# A nanobody against a stage 0 sporulation protein A homolog

The target is a stage 0 sporulation protein A homolog, or possibly one domain of it: MSIRILIVDDATFMRMMIKNIVTKLGYEVVGEAENGKQAAELYSELKPDLVTMDITMPEMDGIEGVKAIKRIDPNAKIVMCSAMGQQSMVMEAIQSGAMDFIVKPFKQDRIAQAIERVMNR

The binder starts as this nanobody (VHH): QVQLVESGGGMVQPGGSLRLSCAASGFTFSNYTMSWVRRAPGKGPEWVSTISEDGSTINYADSVKGRFTISRDNAKNTLYLQMNSLKPEDTALYYCAAIDFEYGMIHWGQGTQVTVSS

Structure prediction before any mutation:
């Protein structure tokens, strides 16, 4: 019954931080990806309940990652991870199908809220 | 407590018009970028339109350009969506969304149902 999460961020430290937070909240991390291309491939393979997607990544960024995943599954639930000052990129991700976003540095309570709100929609 | 309450949905024939409203409370409405998002039966959310805080920047999804008009009245804390030339594919639950860039959150309403059928 645990929510199955795919974590996407090119920074190993950031993935570790997110993984620690969501695991502490009782969620299951079923995969990790370093760019939007890997995210789409793993989405297809793992069929996660939710994706956390960083915006800025090499090779394929998070906005392109959202588009690729939504082509695979129009019902995909995606929460973007944003740095301060990325408002235009956040808007582009929302326009592409992302359901919410969180701003770094992450707070456990905000991550928990974002997941719960997206999963109940 | 942020609250967004949509209204104005209903049943209409193809080619008809509806005007949606979203009453906002619990925050300074004029400081927020606002969007309309819709969810058709069995589908994921689809972005419809966005309007900036002062109304100076407006964007539409290609599927609604020329037919829908977003607007806001900051004195009344209300967001609007005028929907003209409605098509069956516009059938959806329409949500008002307030984008909080500072905190990093999208606030959603409960949605209002629009049904376009013969």
């Amino acid at each position: 019954m645990s929510i199955r999460i795919l974590i996407v961020d090119d920074a190993t430290f950031m993935r570790m931080m997110i993984k620690n937070i969501v695991t502490k909240l009782g969620y299951e991390v079923v995969g990790e990806a370093e760019n939007g291309k890997q995210a789409a491939e793993l989405y297809s393979e793992l069929k996660p309940d939710l994706v956390t997607m960083d915006i800025t990544m090499p090779e394929m960024d998070g906005i392109e990652g959202v588009k690729a995943i939504k082509r695979i599954d129009p019902n995909a639930k995606i929460v973007m991870c944003s740095a301060m000052g990325q408002q235009s990129m956040v808007m582009e991700a929302i326009q592409s199908g992302a359901m919410d976003f969180i701003v770094k540095p992450f707070k456990q309570d905000r991550i928990a809220q974002a997941i719960e709100r997206v999963m109940n929609r | 407590q942020v609250q967004l309450v949509e209204s104005g949905g209903g049943m209409v024939q193809p080619g008809g018009s509806l005007r949606l409203s979203c009453a906002a409370s619990g925050f300074t409405f004029s400081n927020y970028t606002m969007s309309w998002v819709r969810r058709a039966p069995g589908k994921g959310p689809e972005w419809v339109s966005t309007i900036s805080e002062d109304g100076s920047t407006i964007n539409y999804a290609d599927s609604v350009k020329g037919r829908f008009t977003i607007s806001r009245d900051n004195a009344k804390n209300t967001l609007y969506l005028q929907m003209n030339s409605l098509k069956p594919e516009d059938t959806a639950l329409y949500y008002c969304a307030a984008i909080d860039f500072e905190y990093g959150m999208i606030h959603w309403g409960q949605g209002t149902q629009v049904t376009v059928s013969s």

## The site

In the starting model, binder Thr33, Thr50, Ile99, Phe101 and Ile106 gather on a hydrophobic patch formed by target Val90, Met91, Ile94 and Phe101. The binder's CDR3 loop also runs past target Asp100, Arg110 and Arg117, while its framework meets target Asn75, Gln95, Met99 and Arg121. Numbering is sequential along each chain, with no antibody scheme, and both chains happen to have an Asp100 and a Phe101.

All structures and outcomes here are computed predictions, with no experimental confirmation. Each step makes mutations in the template, the best binder so far.

## CDR3 and its surroundings

Can you say whether p.Ile99Val/p.Asp100Glu/p.Tyr103Phe raises predicted binding?

It doesn't; it lowers it sharply. In the template, Ile99 rests on target Met91, Ile94 and Phe101, and binder Tyr103 on target Arg110. The variant cannot be placed reliably, so the contacts don't show which of these conservative mutations matters.

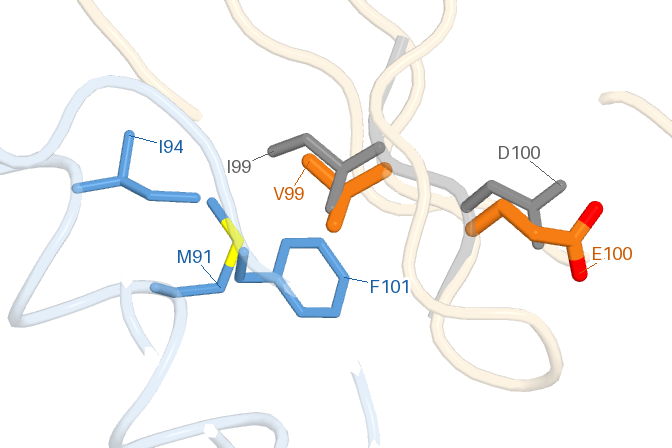
The p.Ile99Val/p.Asp100Glu mutations, with old side chains gray, new ones orange, and target Met91, Ile94 and Phe101 blue. Only one of the repeated predictions is pictured each time, with dashes for its possible hydrogen bonds; only those that persist from model to model count as bonds in the text.

Is the p.Gly104Ser variant predicted to be a stronger binder than the template?

No, much weaker. Binder Gly104 makes a backbone hydrogen bond to target Arg110, and with serine no dependable binding mode emerges. The loop may need glycine's small size or its unusual freedom of backbone angles.

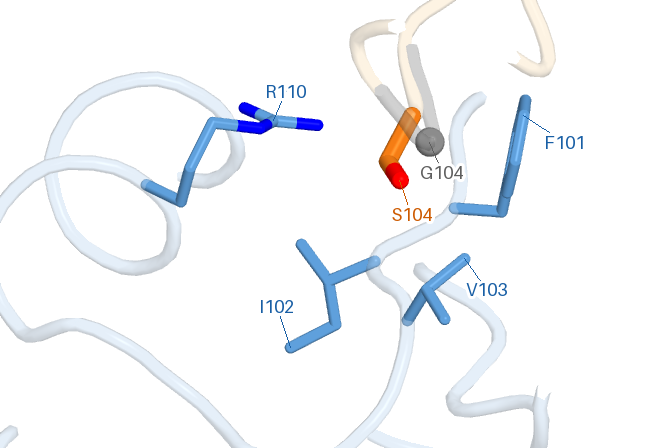
The p.Gly104Ser mutation beside target Phe101, Ile102, Val103 and Arg110.

Does p.Ile99Phe enhance modelled binding to the target?

No, it is essentially unaltered, and the template stays. The ring keeps isoleucine's contacts with target Met91 and Ile94 but loses target Phe101. Extra hydrophobic bulk seems tolerated without being useful.

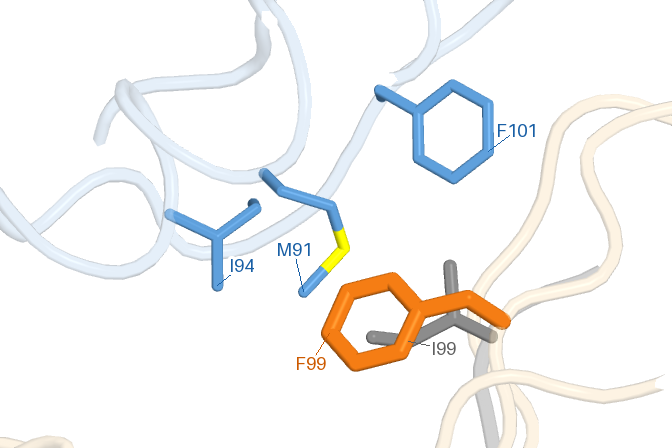
The p.Ile99Phe mutation with target Met91, Ile94 and Phe101.

Does p.Asn59Ser/p.Phe101Val/p.Ile106Phe raise computed binding?

It doesn't; it lowers it greatly. The template's Phe101 covers target Gln87, Val90 and Met91, and its Ile106 fits against target Ile94, Asp100 and Phe101. Shrinking one while enlarging the other may spoil the fit, but the variant's position is too uncertain to tell.

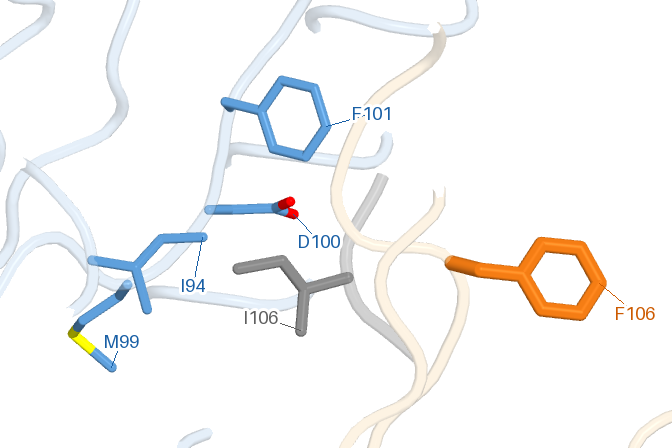
The p.Ile106Phe mutation, overlaid on the template's pose, with target Ile94, Met99, Asp100 and Phe101.

Is p.Phe101Ser/p.Tyr103Ala/p.Gly104Ser expected to give a stronger binder?

No, a far weaker one, with no settled placement. The binder gives up the rings that lie on target Met91 and Arg110. Its Ser104 is damaging even alone, so their loss cannot be weighed separately.

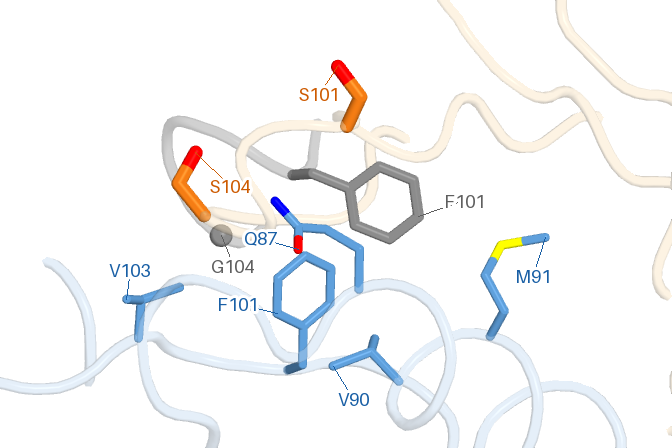
The p.Phe101Ser/p.Gly104Ser mutations near target Gln87, Val90, Met91 and Phe101.

Does p.Glu53Gln/p.Tyr103Glu/p.Ile106Ala enhance predicted binding?

No, it reduces it severely, and no reliable complex emerges. Binder Glu53 has no steady contact to lose, whereas Ala106 removes most of a side chain lying against target Ile94 and Phe101. Glutamate might seem a natural partner for target Arg110, but it does not rescue this combination.

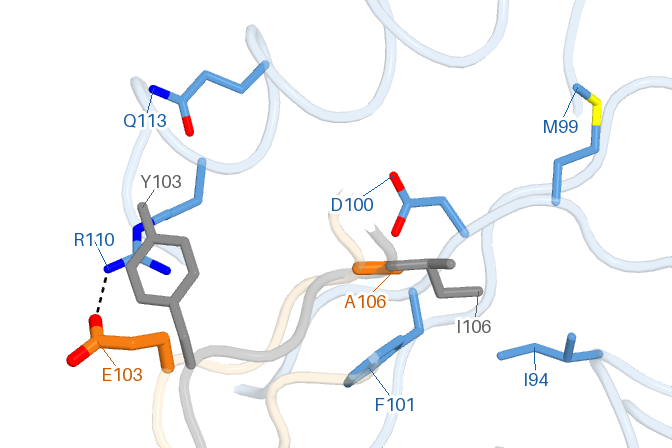
The p.Tyr103Glu/p.Ile106Ala mutations with target Ile94, Phe101, Arg110 and Gln113.

## CDR2 and CDR3 around target Met91 and Gln95

Can you say whether p.Thr50Asp/p.Phe101Leu/p.Ile106Leu raises modelled binding?

It does, and this variant becomes the template. Binder Asp50 still touches target Met91 and adds a hydrogen bond to target Gln95, whose amide can donate to a carboxylate. Binder Leu101 trades target Met91 for target Phe101, while binder Leu106 loses target Ile94 but keeps the backbone bonds to target Asp100 and Arg117. The framework also gains contacts with target Asn75, Met99 and Arg121. No single mutation can take the credit.

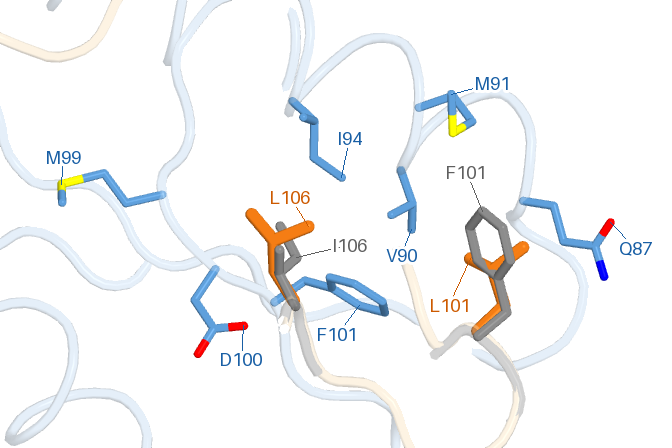
The p.Phe101Leu/p.Ile106Leu mutations among target Gln87, Val90, Met91, Ile94, Asp100 and Phe101.

Is the p.Asp100Leu/p.Tyr103Asp/p.Gly104Trp variant computed to bind more strongly?

No, far more weakly. The template's Tyr103 and Gly104 both engage target Arg110, and the variant finds no convincing position. Putting the largest side chain where even serine fares badly is a likely cause.

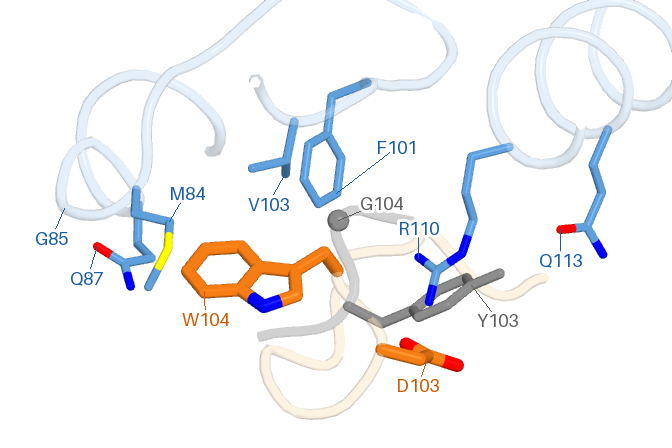
The p.Tyr103Asp/p.Gly104Trp mutations near target Met84, Phe101, Val103 and Arg110.

Does p.Asp50Thr/p.Leu101Phe/p.Met105Ile enhance predicted binding?

No, it reduces it greatly, leaving the complex uncertain. Two mutations restore starting residues, removing the aspartate that bonds to target Gln95. The third replaces flexible Met105, which lies along target Arg110, Gln113 and Arg117, with a shorter, branched side chain. Either loss could matter.

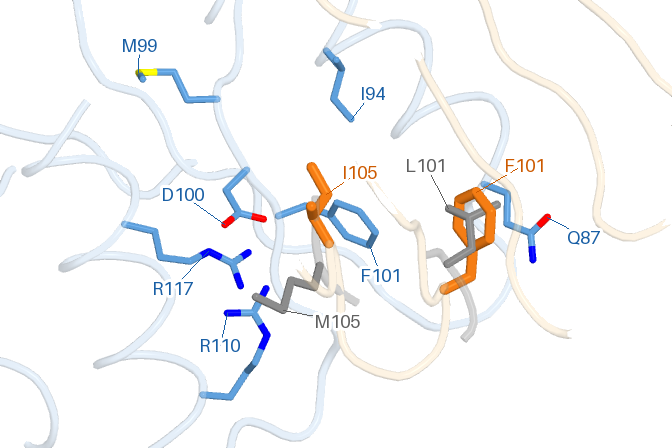
The p.Leu101Phe/p.Met105Ile mutations with target Gln87, Phe101, Arg110 and Arg117.

Does p.Leu101Thr/p.Gly104Glu/p.Met105Val raise computed binding?

It doesn't; it lowers it steeply. The binder loses the leucine on target Val90, the glycine at target Arg110 and the long methionine next to it. With no trustworthy model of the complex, all three remain suspects.

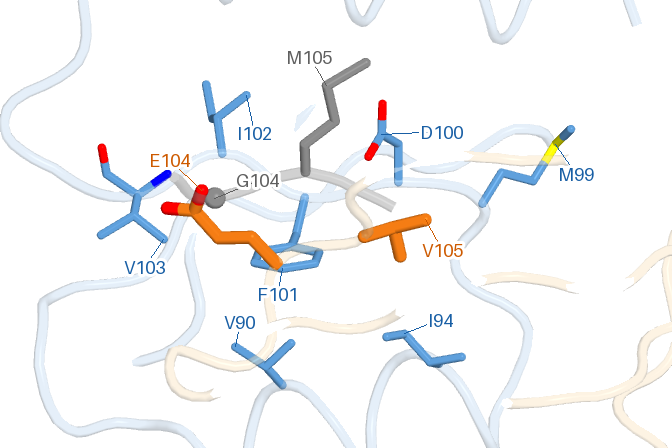
The p.Gly104Glu/p.Met105Val mutations, overlaid on the template's pose, near target Ile94, Asp100, Phe101 and Val103.

Is the p.Asn59Tyr variant expected to be a stronger binder than the template?

No, much weaker. Binder Asn59 only grazes target Gln95, yet the tyrosine variant has no well-defined binding mode. So light a contact does not explain the drop.

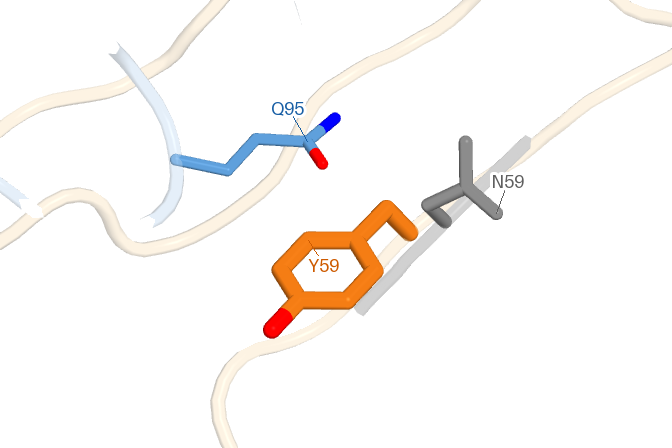
The p.Asn59Tyr mutation beside target Gln95.

Does p.Leu101Phe enhance modelled binding?

Yes, it enhances it, and Phe101 joins the template. The ring keeps target Gln87 and Val90 and regains target Met91, plausibly because a broad aromatic face suits methionine. Binder residues 101 and 106 lose contact with target Phe101, and binder Trp108 with target Arg117, while binder Gly109 gains a backbone bond to target Arg121. The earlier gain therefore probably comes despite Leu101.

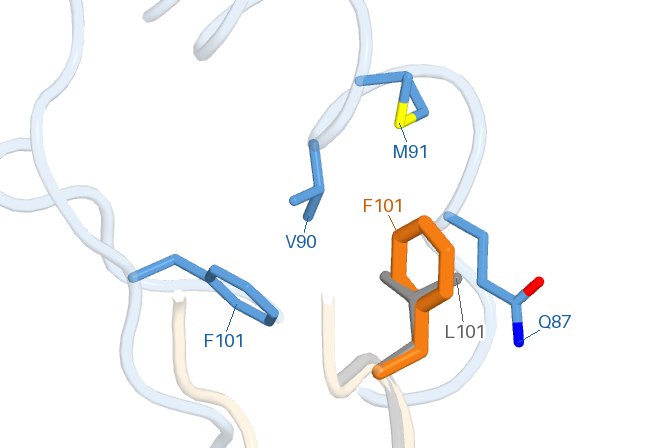
The p.Leu101Phe mutation with target Gln87, Val90, Met91 and Phe101.

## From the hydrophobic patch to target Arg110 and Arg117

Can you say whether p.Ile99Thr/p.Asp100Asn/p.Tyr103Arg raises predicted binding?

It doesn't; it lowers it sharply, and the binder's placement becomes unreliable. Threonine brings a hydroxyl to where isoleucine meets target Met91, Ile94 and Phe101. Burying a polar group there may be costly, though this step alone cannot separate the mutations.

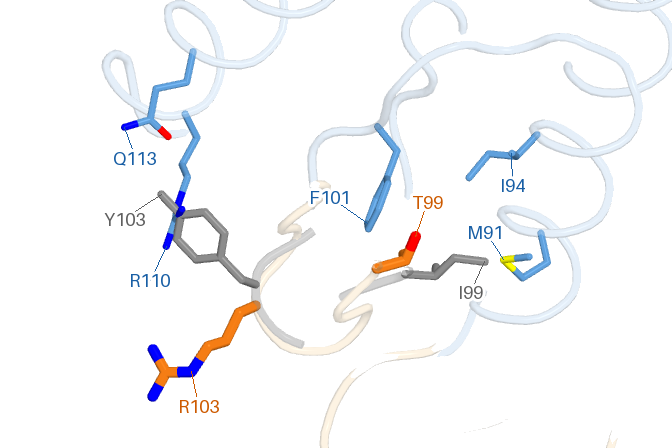
The p.Ile99Thr/p.Tyr103Arg mutations with target Met91, Ile94, Phe101 and Arg110.

Is p.Ile99Pro/p.Tyr103Val/p.Leu106Tyr computed to give a stronger binder?

No, a far weaker one. Binder Pro99 loses target Ile94. Binder Tyr106 reaches that residue but gives up the backbone bond to target Asp100, and the backbone bond to target Arg110 shifts from binder Gly104 to Val103. Binder Thr33 and Gly109 also lose contacts, suggesting that the combination disturbs how the binder sits.

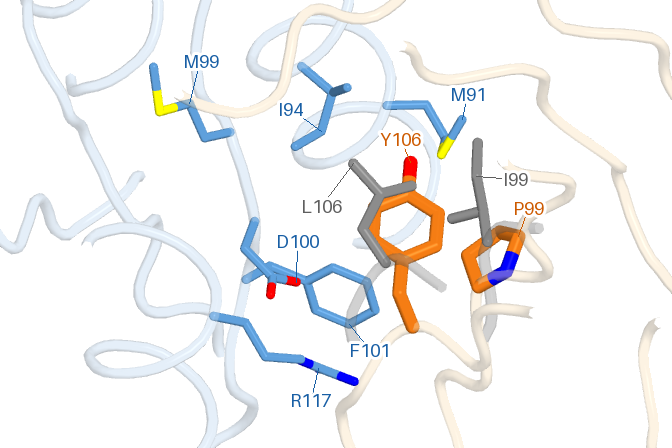
The p.Ile99Pro/p.Leu106Tyr mutations among target Met91, Ile94, Asp100, Phe101 and Arg117.

Does p.Gly104Val enhance predicted binding?

No, it reduces it severely. Without the glycine that bonds to target Arg110, the binder again has no dependable position. Polar serine and nonpolar valine each fail alone, which points to space or backbone shape more than polarity.

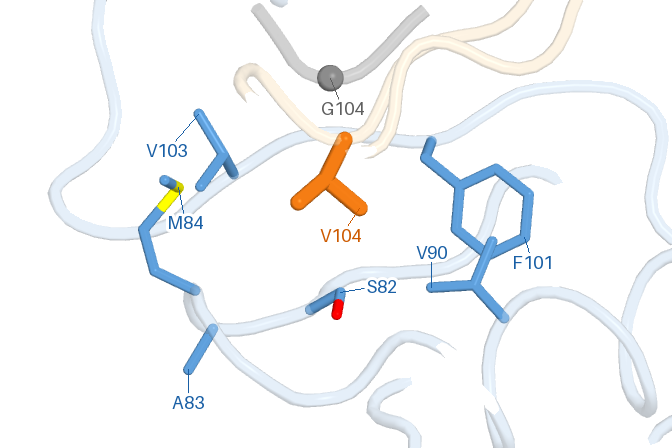
The p.Gly104Val mutation near target Ser82, Ala83, Met84, Phe101 and Val103.

Does p.Asp50Asn/p.Asn59Tyr/p.Leu106Asp raise modelled binding?

It doesn't; it lowers it greatly, with no clear complex. Binder Leu106 lies against target Asp100, which could repel an aspartate. However, binder Tyr59 is harmful by itself, and the partner of target Gln95 changes too.

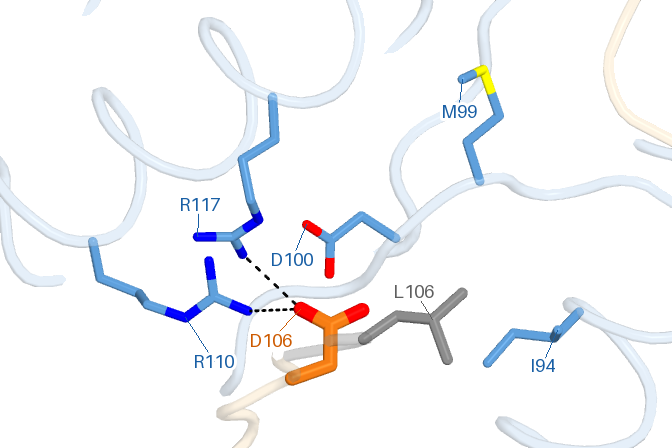
The p.Leu106Asp mutation with target Ile94, Met99, Asp100 and Arg117.

Is the p.Asn59Tyr/p.Tyr103Met/p.Leu106Met variant predicted to be a stronger binder?

No, weaker. Binder Met106 keeps the backbone bonds and adds packing against target Ile94 and Phe101, but binder Met103 only brushes target Arg110, and binder Met105 loses target Gln113. Binder Tyr59, like asparagine, hardly meets target Gln95. The drop is smaller than with Tyr59 alone, so the methionines may partly compensate.

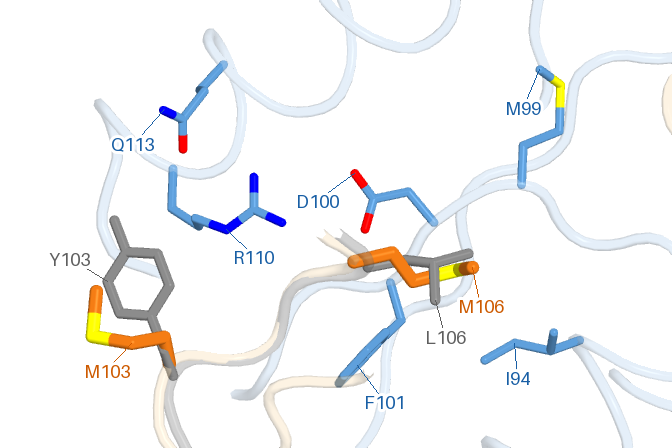
The p.Tyr103Met/p.Leu106Met mutations with target Ile94, Phe101, Arg110 and Gln113.

Does p.Ile99Pro/p.Asp100Asn/p.Tyr103Arg enhance computed binding?

Yes, it enhances it, and all three mutations enter the template. Binder Pro99 holds target Met91 and Phe101 but releases target Ile94, while binder Leu106 now reaches target Ile94 and Phe101. Binder Asn100 and Arg103 make only glancing contacts, and binder Met105 and Gly109 lose their links to target Gln113 and Arg121, respectively.

This variant differs from the much weaker threonine version only at position 99, so proline accounts for that gap. Its rigid, nonpolar ring may suit both loop and patch. Context still matters, since Pro99 fares badly alongside Val103 and Tyr106.

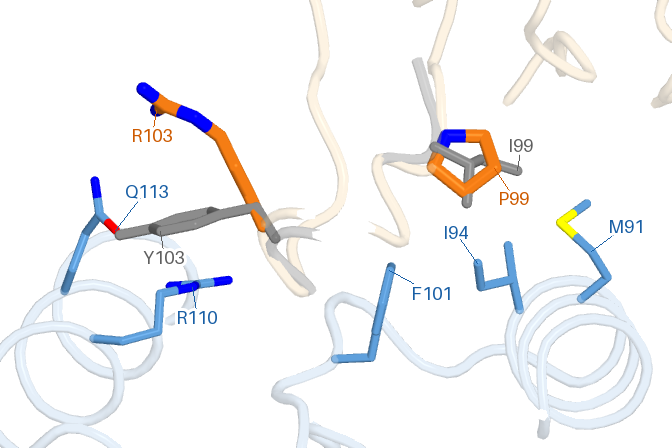
The p.Ile99Pro/p.Tyr103Arg mutations with target Met91, Ile94, Phe101 and Arg110.

Can you say whether p.Tyr32Phe/p.Asp50Thr/p.Leu106Asp raises predicted binding?

It doesn't; it lowers it steeply, and the variant cannot be placed with confidence. Binder Tyr32 has no steady contact, but binder Asp50 bonds to target Gln95, and binder Leu106 nestles against target Ile94, Asp100 and Phe101. A carboxylate in that partly nonpolar, partly acidic spot is a plausible cause, though it is never tested alone.

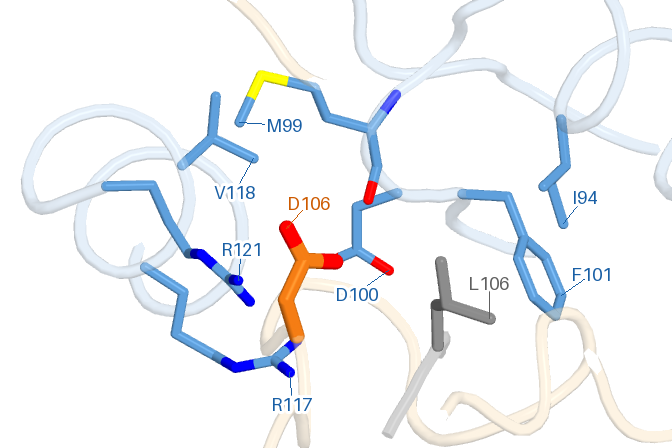
The p.Leu106Asp mutation, overlaid on the template's pose, with target Ile94, Asp100, Phe101 and Arg117.

## The whole interface

The best design carries p.Thr50Asp/p.Ile99Pro/p.Asp100Asn/p.Tyr103Arg/p.Ile106Leu. Its interface is confidently modelled, and it is predicted to bind far better than the starting nanobody.

Its sequence is: QVQLVESGGGMVQPGGSLRLSCAASGFTFSNYTMSWVRRAPGKGPEWVSDISEDGSTINYADSVKGRFTISRDNAKNTLYLQMNSLKPEDTALYYCAAPNFERGMLHWGQGTQVTVSS

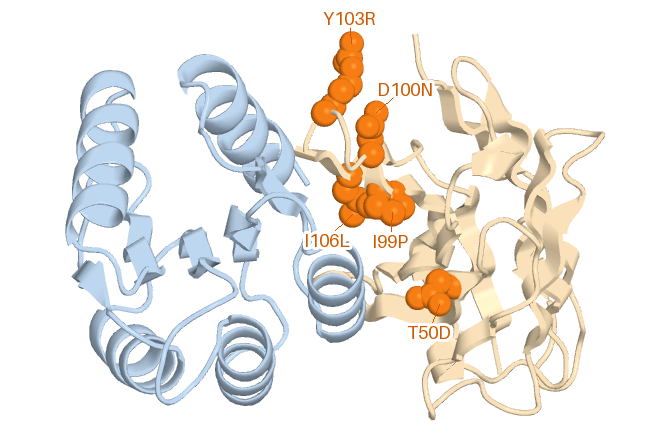
The final complex, with the target pale blue, the binder pale orange and side chains that differ from the start as orange spheres.

The predictions favor nonpolar cover for the target's Val90, Met91, Ile94 and Phe101. On the binder, that means phenylalanine over leucine at 101, a medium-sized aliphatic residue such as leucine at 106, and a nonpolar residue at 99, with proline best in the company of Asn100 and Arg103.

Around this patch, the favored design uses Asp50 to hydrogen-bond to target Gln95, Gly104 for a backbone bond to target Arg110, and Leu106 for backbone bonds to target Asp100 and Arg117. Its long Met105 lies along target Arg110 and Arg117. Its unmutated framework, including Pro45, Trp47, Tyr95 and Trp108, extends the interface.

The clearest things to avoid in the binder are a side chain at 104, tyrosine at 59 and threonine at 99. The predictions also disfavor small residues at 101, branched ones at 105, and alanine, aspartate or aromatic rings at 106, although that evidence comes only from combined mutations.